# Design review: a nanobody against an IS3/IS911 family transposase

The starting design was a nanobody modelled against an IS3/IS911 family transposase from Bacillota, of which the sequence here may be a single domain.

Target: MRIKGVRKNLTLEDRVEVVKHYLEISRDYSETAIKFEVSYQQVYQWVQKYNKFGVDGLIDRRGKRKAEDELTEVEKLKLNIKLLEAKNRRIELENAFLKKLNELEGV

Starting nanobody: QVQLQESGGGLVQAGGSLRLSCAASGSINDDSVMGWYRQAPGKQRELVAAILSARLTIYANSVKGRFTISRDNAANTVYLQMNSLKPEDTAVYYCNVMQYVGPGTLDDYWGQGTQVTVSS

All structures and binding effects were computed from models of the interface, and none was measured. Residues are numbered sequentially along each chain, without an antibody scheme, and all mutations are in the binder.

The nanobody lay along the target helix running from Arg89 to Leu104. Binder Val33, Leu47, Ala50, Leu52, Ile58 and Met98 surrounded target Phe97, while binder Asn96 and Asp108 held target Lys100 with a hydrogen bond and a salt bridge. In CDR3, Tyr100 rested on target Arg89, Glu92 and Leu93. CDR1 and CDR2 also reached a second target patch, from Glu24 to Glu31.

## Around target Phe97 and the second patch

The first mutant, A50V+L52G+Y100T, came out far behind the starting design in the prediction. It gave no reliable pose, so its contacts could not be read. The mutations altered side chains facing both target Phe97 and the Arg89 end of the helix, and none can be blamed alone.

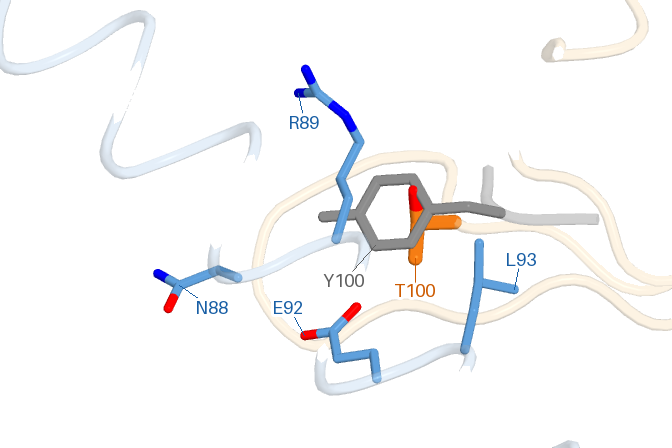
Y100T is shown near target Asn88, Arg89, Glu92 and Leu93, with the old side chain gray, the new one orange and target residues blue. The close-ups each come from a single predicted structure, whose polar contacts are dashed; the text goes by what most predictions agree on, which may be fewer bonds.

For D31I+A54W, predicted affinity was higher, and this became the parent sequence, the best so far and the basis for further mutation. Binder Asp31 had formed a salt bridge with target Arg89 but sat near the like charge of Glu24. Isoleucine packed against both, as well as target Leu93. Binder Ala54 had only grazed target Ile25, whereas tryptophan lay against target Ser26 and Glu31. Less repulsion and more buried surface are both plausible causes, but the mutations were not separated.

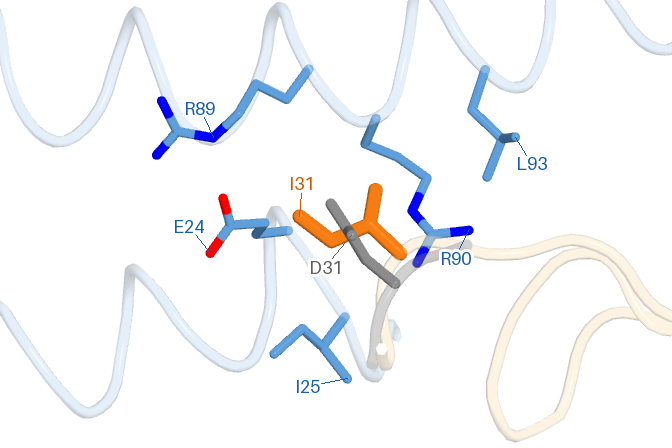
D31I is shown with target Glu24, Ile25, Arg89, Arg90 and Leu93.

## CDR3 along the helix

P103R was computed to be unfavorable. Like the proline, arginine only brushed target Glu92 and formed no salt bridge. Binder Tyr100 gained a hydrogen bond to that glutamate, but binder Tyr37 and Met98 lost their packing against target Lys100 and Ala96, respectively.

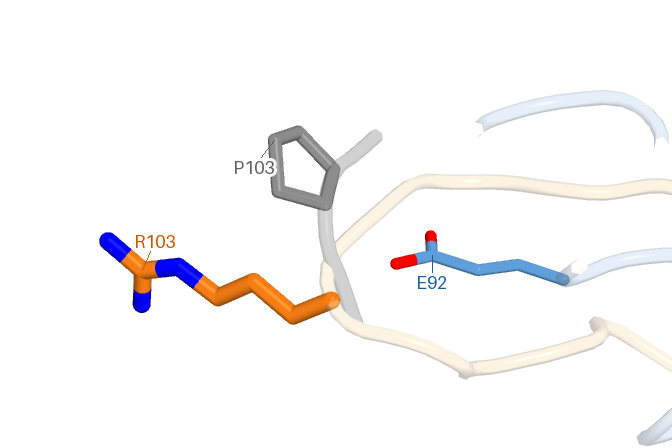
P103R is shown beside target Glu92.

M98L came out ahead in the prediction and joined the parent sequence. Methionine had touched target Leu93, Ala96, Phe97 and Lys100. Leucine kept the hydrophobic partners and gave up the lysine, with which binder Trp110 also lost contact. A less flexible hydrophobic side chain may suit this nonpolar face, since the gain came without added contacts.

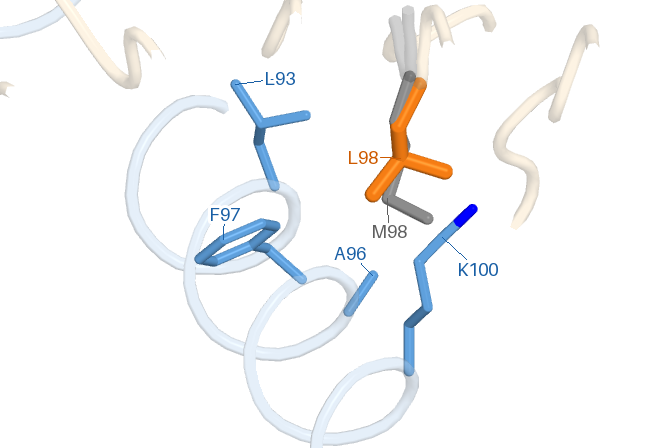
M98L is shown with target Leu93, Ala96, Phe97 and Lys100.

## CDR2, CDR1 and the rim of CDR3

L52N lowered predicted affinity. Asparagine still lay against target Phe97, but the backbone hydrogen bond from this position to target Arg90 disappeared. The pose shifted, bringing binder Val33, Tyr37 and Leu47 into new contacts with target Lys100. A polar amide is probably a poorer neighbor for the aromatic ring than leucine.

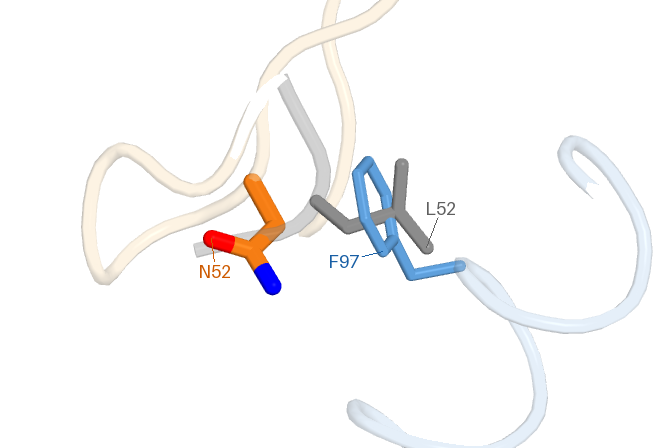
L52N is shown at target Phe97, with the old binder laid onto the new pose.

V33D+Y100T+P103R fell far behind the parent sequence in the prediction. Binder Val33 had packed against target Leu93 and Phe97, and binder Tyr100 against target Arg89 and Glu92. The mutant could not be placed with confidence, so no new contacts were available to explain the loss.

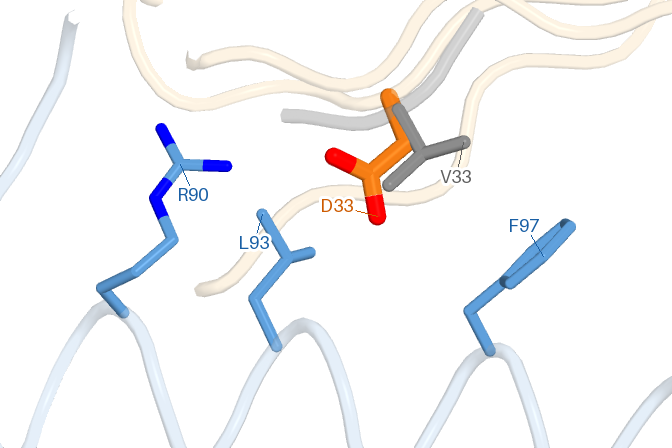
V33D is shown with target Arg90, Leu93 and Phe97, with the mutant laid onto the earlier design's pose.

D30R+P103R was computed to be strongly unfavorable. Binder Arg30 kept the aspartate's contact with target Ile25 but brought a positive charge near target Lys35, while binder Arg103 found no steady partner. CDR2 also lost hydrogen bonds to target Arg90 and Ser26. Charge repulsion may have added to the cost of P103R.

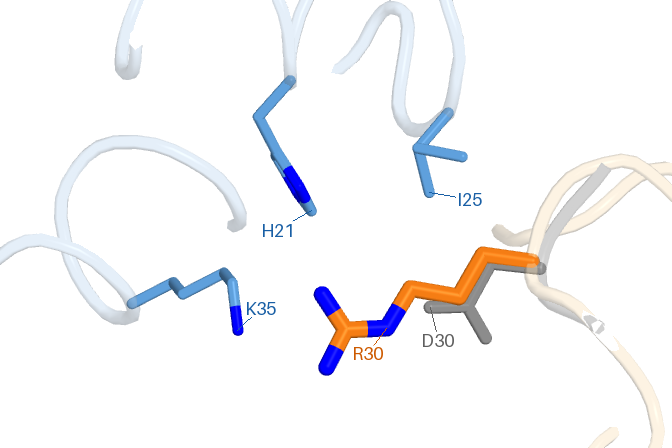
D30R is shown with target His21, Ile25 and Lys35.

## Binder Tyr100 and its neighbors

With L98T+Y100K, predicted affinity was lower. The new lysine kept the tyrosine's packing partners and added a salt bridge to target Glu92. Threonine, however, only skimmed target Leu93 and Lys100, where leucine had covered Leu93, Ala96 and Phe97, and the pose moved. The lost hydrophobic packing may have outweighed the new charge pair.

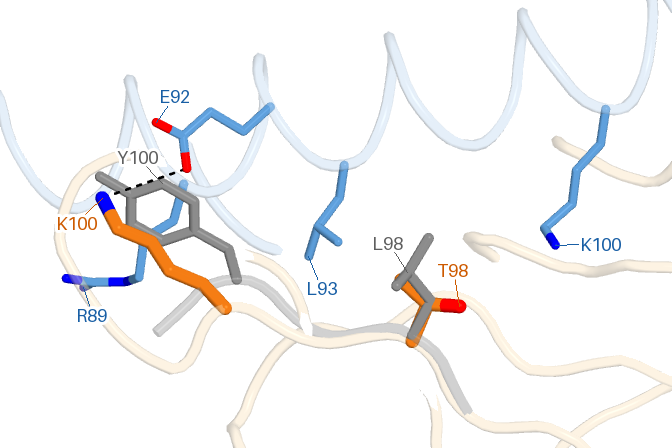
Y100K and L98T are shown with target Arg89, Glu92, Leu93 and Lys100, with the old binder laid onto the new pose.

The prediction put S32N+Y100T+P103R far behind. Binder positions 32 and 103 were marginal contacts before and after, and threonine made only glancing contact with target Arg89 and Glu92, where tyrosine had packed. Binder Leu52 also lost its hold on target Arg90 and Phe97.

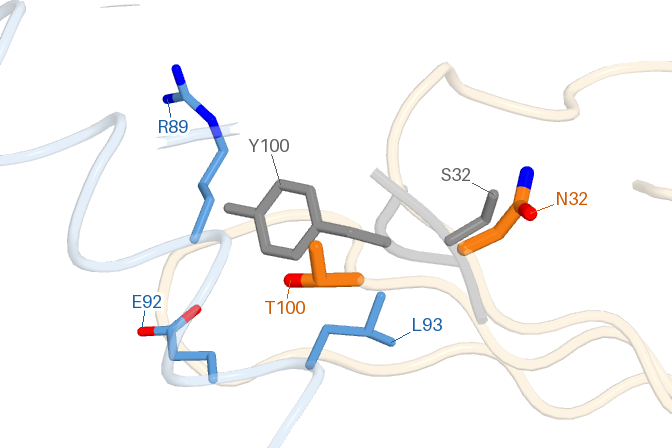
Y100T and S32N are shown with target Arg89, Glu92 and Leu93.

Y100T alone was computed to be unfavorable. Threonine settled against target Leu93 instead of Arg89 and Glu92, and CDR2 lost contacts with target Arg90 and Ser26. The tyrosine ring probably spans the long arginine and glutamate side chains in a way that a short residue cannot.

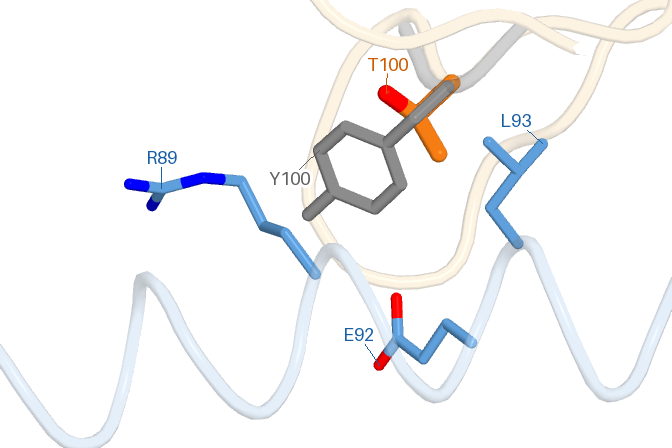
Y100T is shown with target Arg89, Glu92 and Leu93.

## Across the loops, from target Asp28 to Lys100

Predicted affinity was much lower for I31L+I58L+D108E. Both leucines touched more of the target than the isoleucines had, adding target Ile25 at binder position 31 and target Lys100, Leu101 and Leu104 at position 58. Yet binder Glu108 lost the aspartate's salt bridge to target Lys100, and in the shifted pose binder Ala50 left target Phe97. The broken salt bridge is a plausible cause, though it was not isolated.

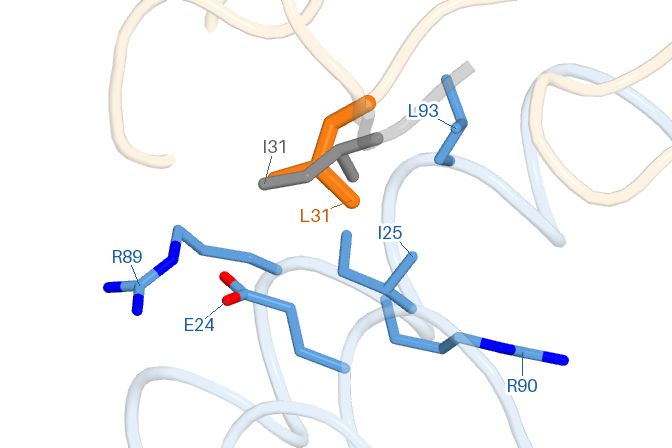
I31L is shown with target Glu24, Ile25, Arg89, Arg90 and Leu93.

R55K+L98I came out about level in the prediction and was not carried forward. Lysine formed a salt bridge with target Asp28, against which arginine had only packed. Isoleucine kept the leucine's packing with target Ala96 but not with Leu93 or Phe97. A gain and a loss may have cancelled.

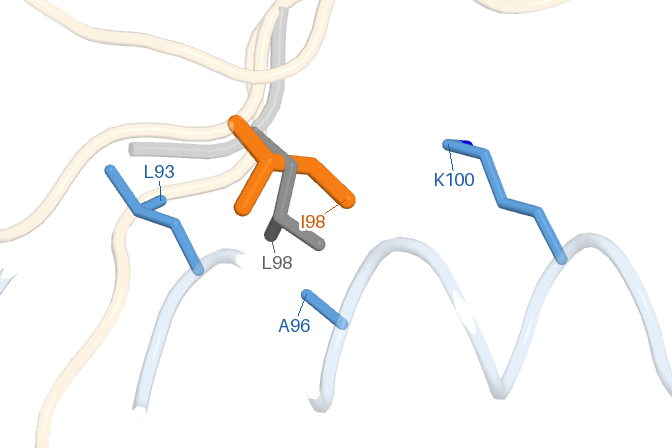
L98I is shown with target Leu93, Ala96 and Lys100, with the old binder laid onto the new pose.

P103R, now on the parent sequence containing M98L, again lowered predicted affinity. Proline had lightly touched target Glu92, and arginine made no lasting contact. Hydrogen bonds from binder Asn96 to target Lys100 and from the binder Gly104 backbone to target Glu92 were lost, suggesting that proline helps by shaping the loop.

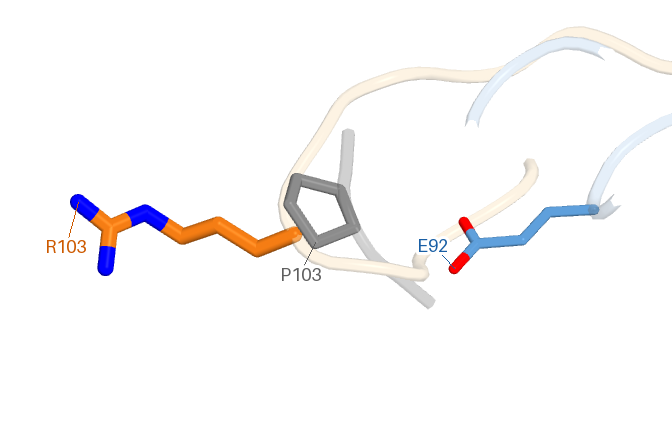
P103R is shown near target Glu92.

## Around target Arg90 and along the helix

S32N+V33D+L56I was computed to be favorable and became the parent sequence. Binder Asp33 traded the valine's packing against target Leu93 and Phe97 for a salt bridge to Arg90. Binder Ile56 reached target Arg27, where leucine had made no steady contact, while position 32 stayed peripheral. Binder Ser53 gained packing with target Arg27 and a hydrogen bond to Arg90, but lost its bond to Ser26. Credit cannot be divided among these mutations, but the earlier setback with V33D may have owed more to the accompanying Y100T+P103R.

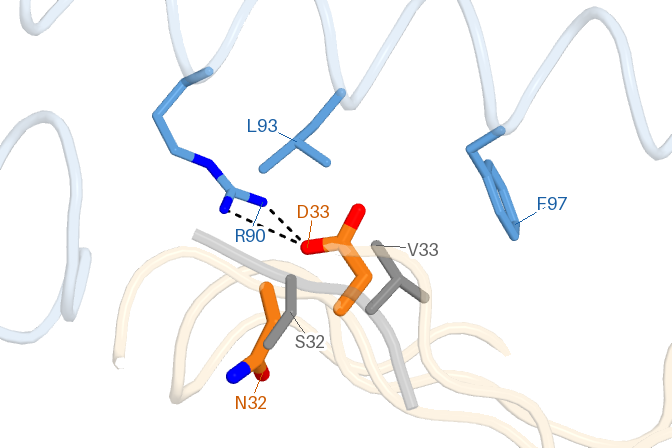
V33D and S32N are shown with target Arg90, Leu93 and Phe97.

Y100T+P103R came out far behind this new parent sequence in the prediction. Arginine now made a salt bridge to target Glu85 and a backbone hydrogen bond to Glu92. Threonine kept target Leu93 but lost Arg89, and binder Asp30, Leu47 and Ser53 lost packing elsewhere. The new polar contacts at the rim apparently did not compensate.

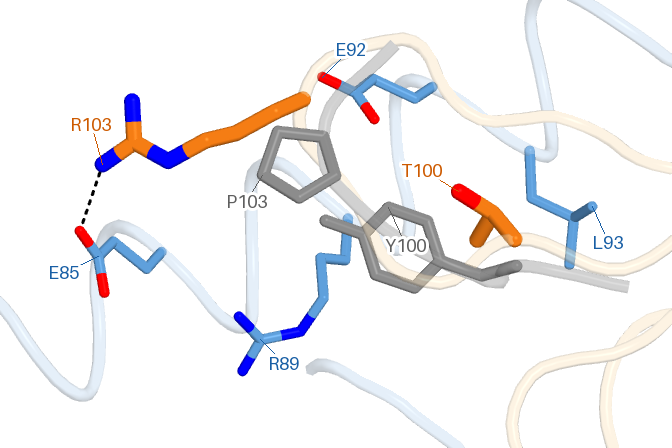
Y100T and P103R are shown with target Glu85, Arg89, Glu92 and Leu93.

L52N, repeated on this parent sequence, gave lower predicted affinity. Contact with target Phe97 persisted, but the pose shifted and binder Asp33 lost its salt bridge to target Arg90, although binder Asp30 gained one to target Arg89. Both tests suggest that leucine here helps seat the nanobody.

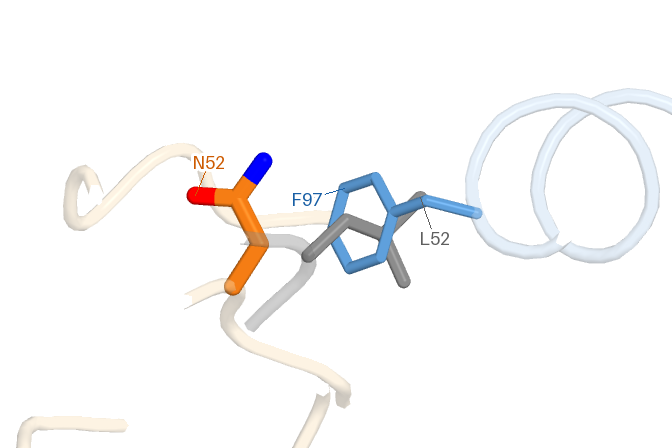
L52N is shown beside target Phe97, with the old binder laid onto the new pose.

## The whole interface

The best design carried D31I+S32N+V33D+A54W+L56I+M98L. It came out far ahead of the start in the prediction, and its interface was modelled with moderate confidence.

Final nanobody: QVQLQESGGGLVQAGGSLRLSCAASGSINDINDMGWYRQAPGKQRELVAAILSWRITIYANSVKGRFTISRDNAANTVYLQMNSLKPEDTAVYYCNVLQYVGPGTLDDYWGQGTQVTVSS

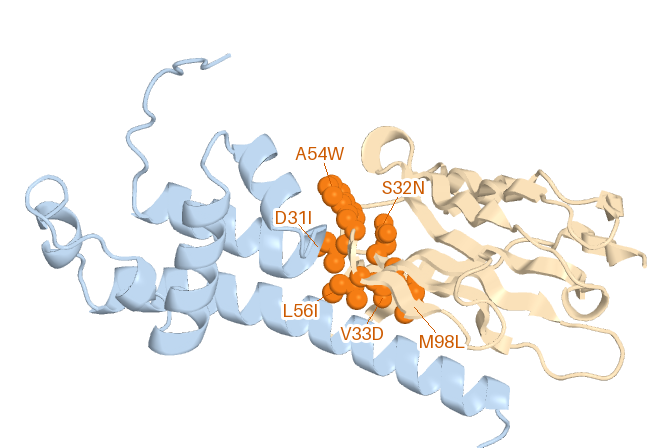
The final complex is shown with the target pale blue, the binder pale orange and the side chains that differ from the start as orange spheres.

The predictions favor hydrophobic cover for the target helix, with binder Leu47, Ala50, Leu52 and Ile58 around target Phe97, and binder Leu98 and Tyr100 over target Leu93 and its neighbors. Acidic residues flank this core, pairing binder Asp33 with target Arg90 and binder Asp108 with target Lys100, which binder Asn96 also holds. On the second patch, the favored designs had isoleucine at binder positions 31 and 56 and a large aromatic residue at 54, although these, like Asp33, were tested only in combination.

The predictions argue against asparagine at binder position 52, threonine at 100 and arginine in place of Pro103, each unfavorable alone. Combined mutations cast less certain doubt on a positive charge at binder position 30, a small polar residue at 98 and a longer acid at 108. A new salt bridge was no guarantee of higher predicted affinity, particularly when the pose shifted or the surrounding packing was lost.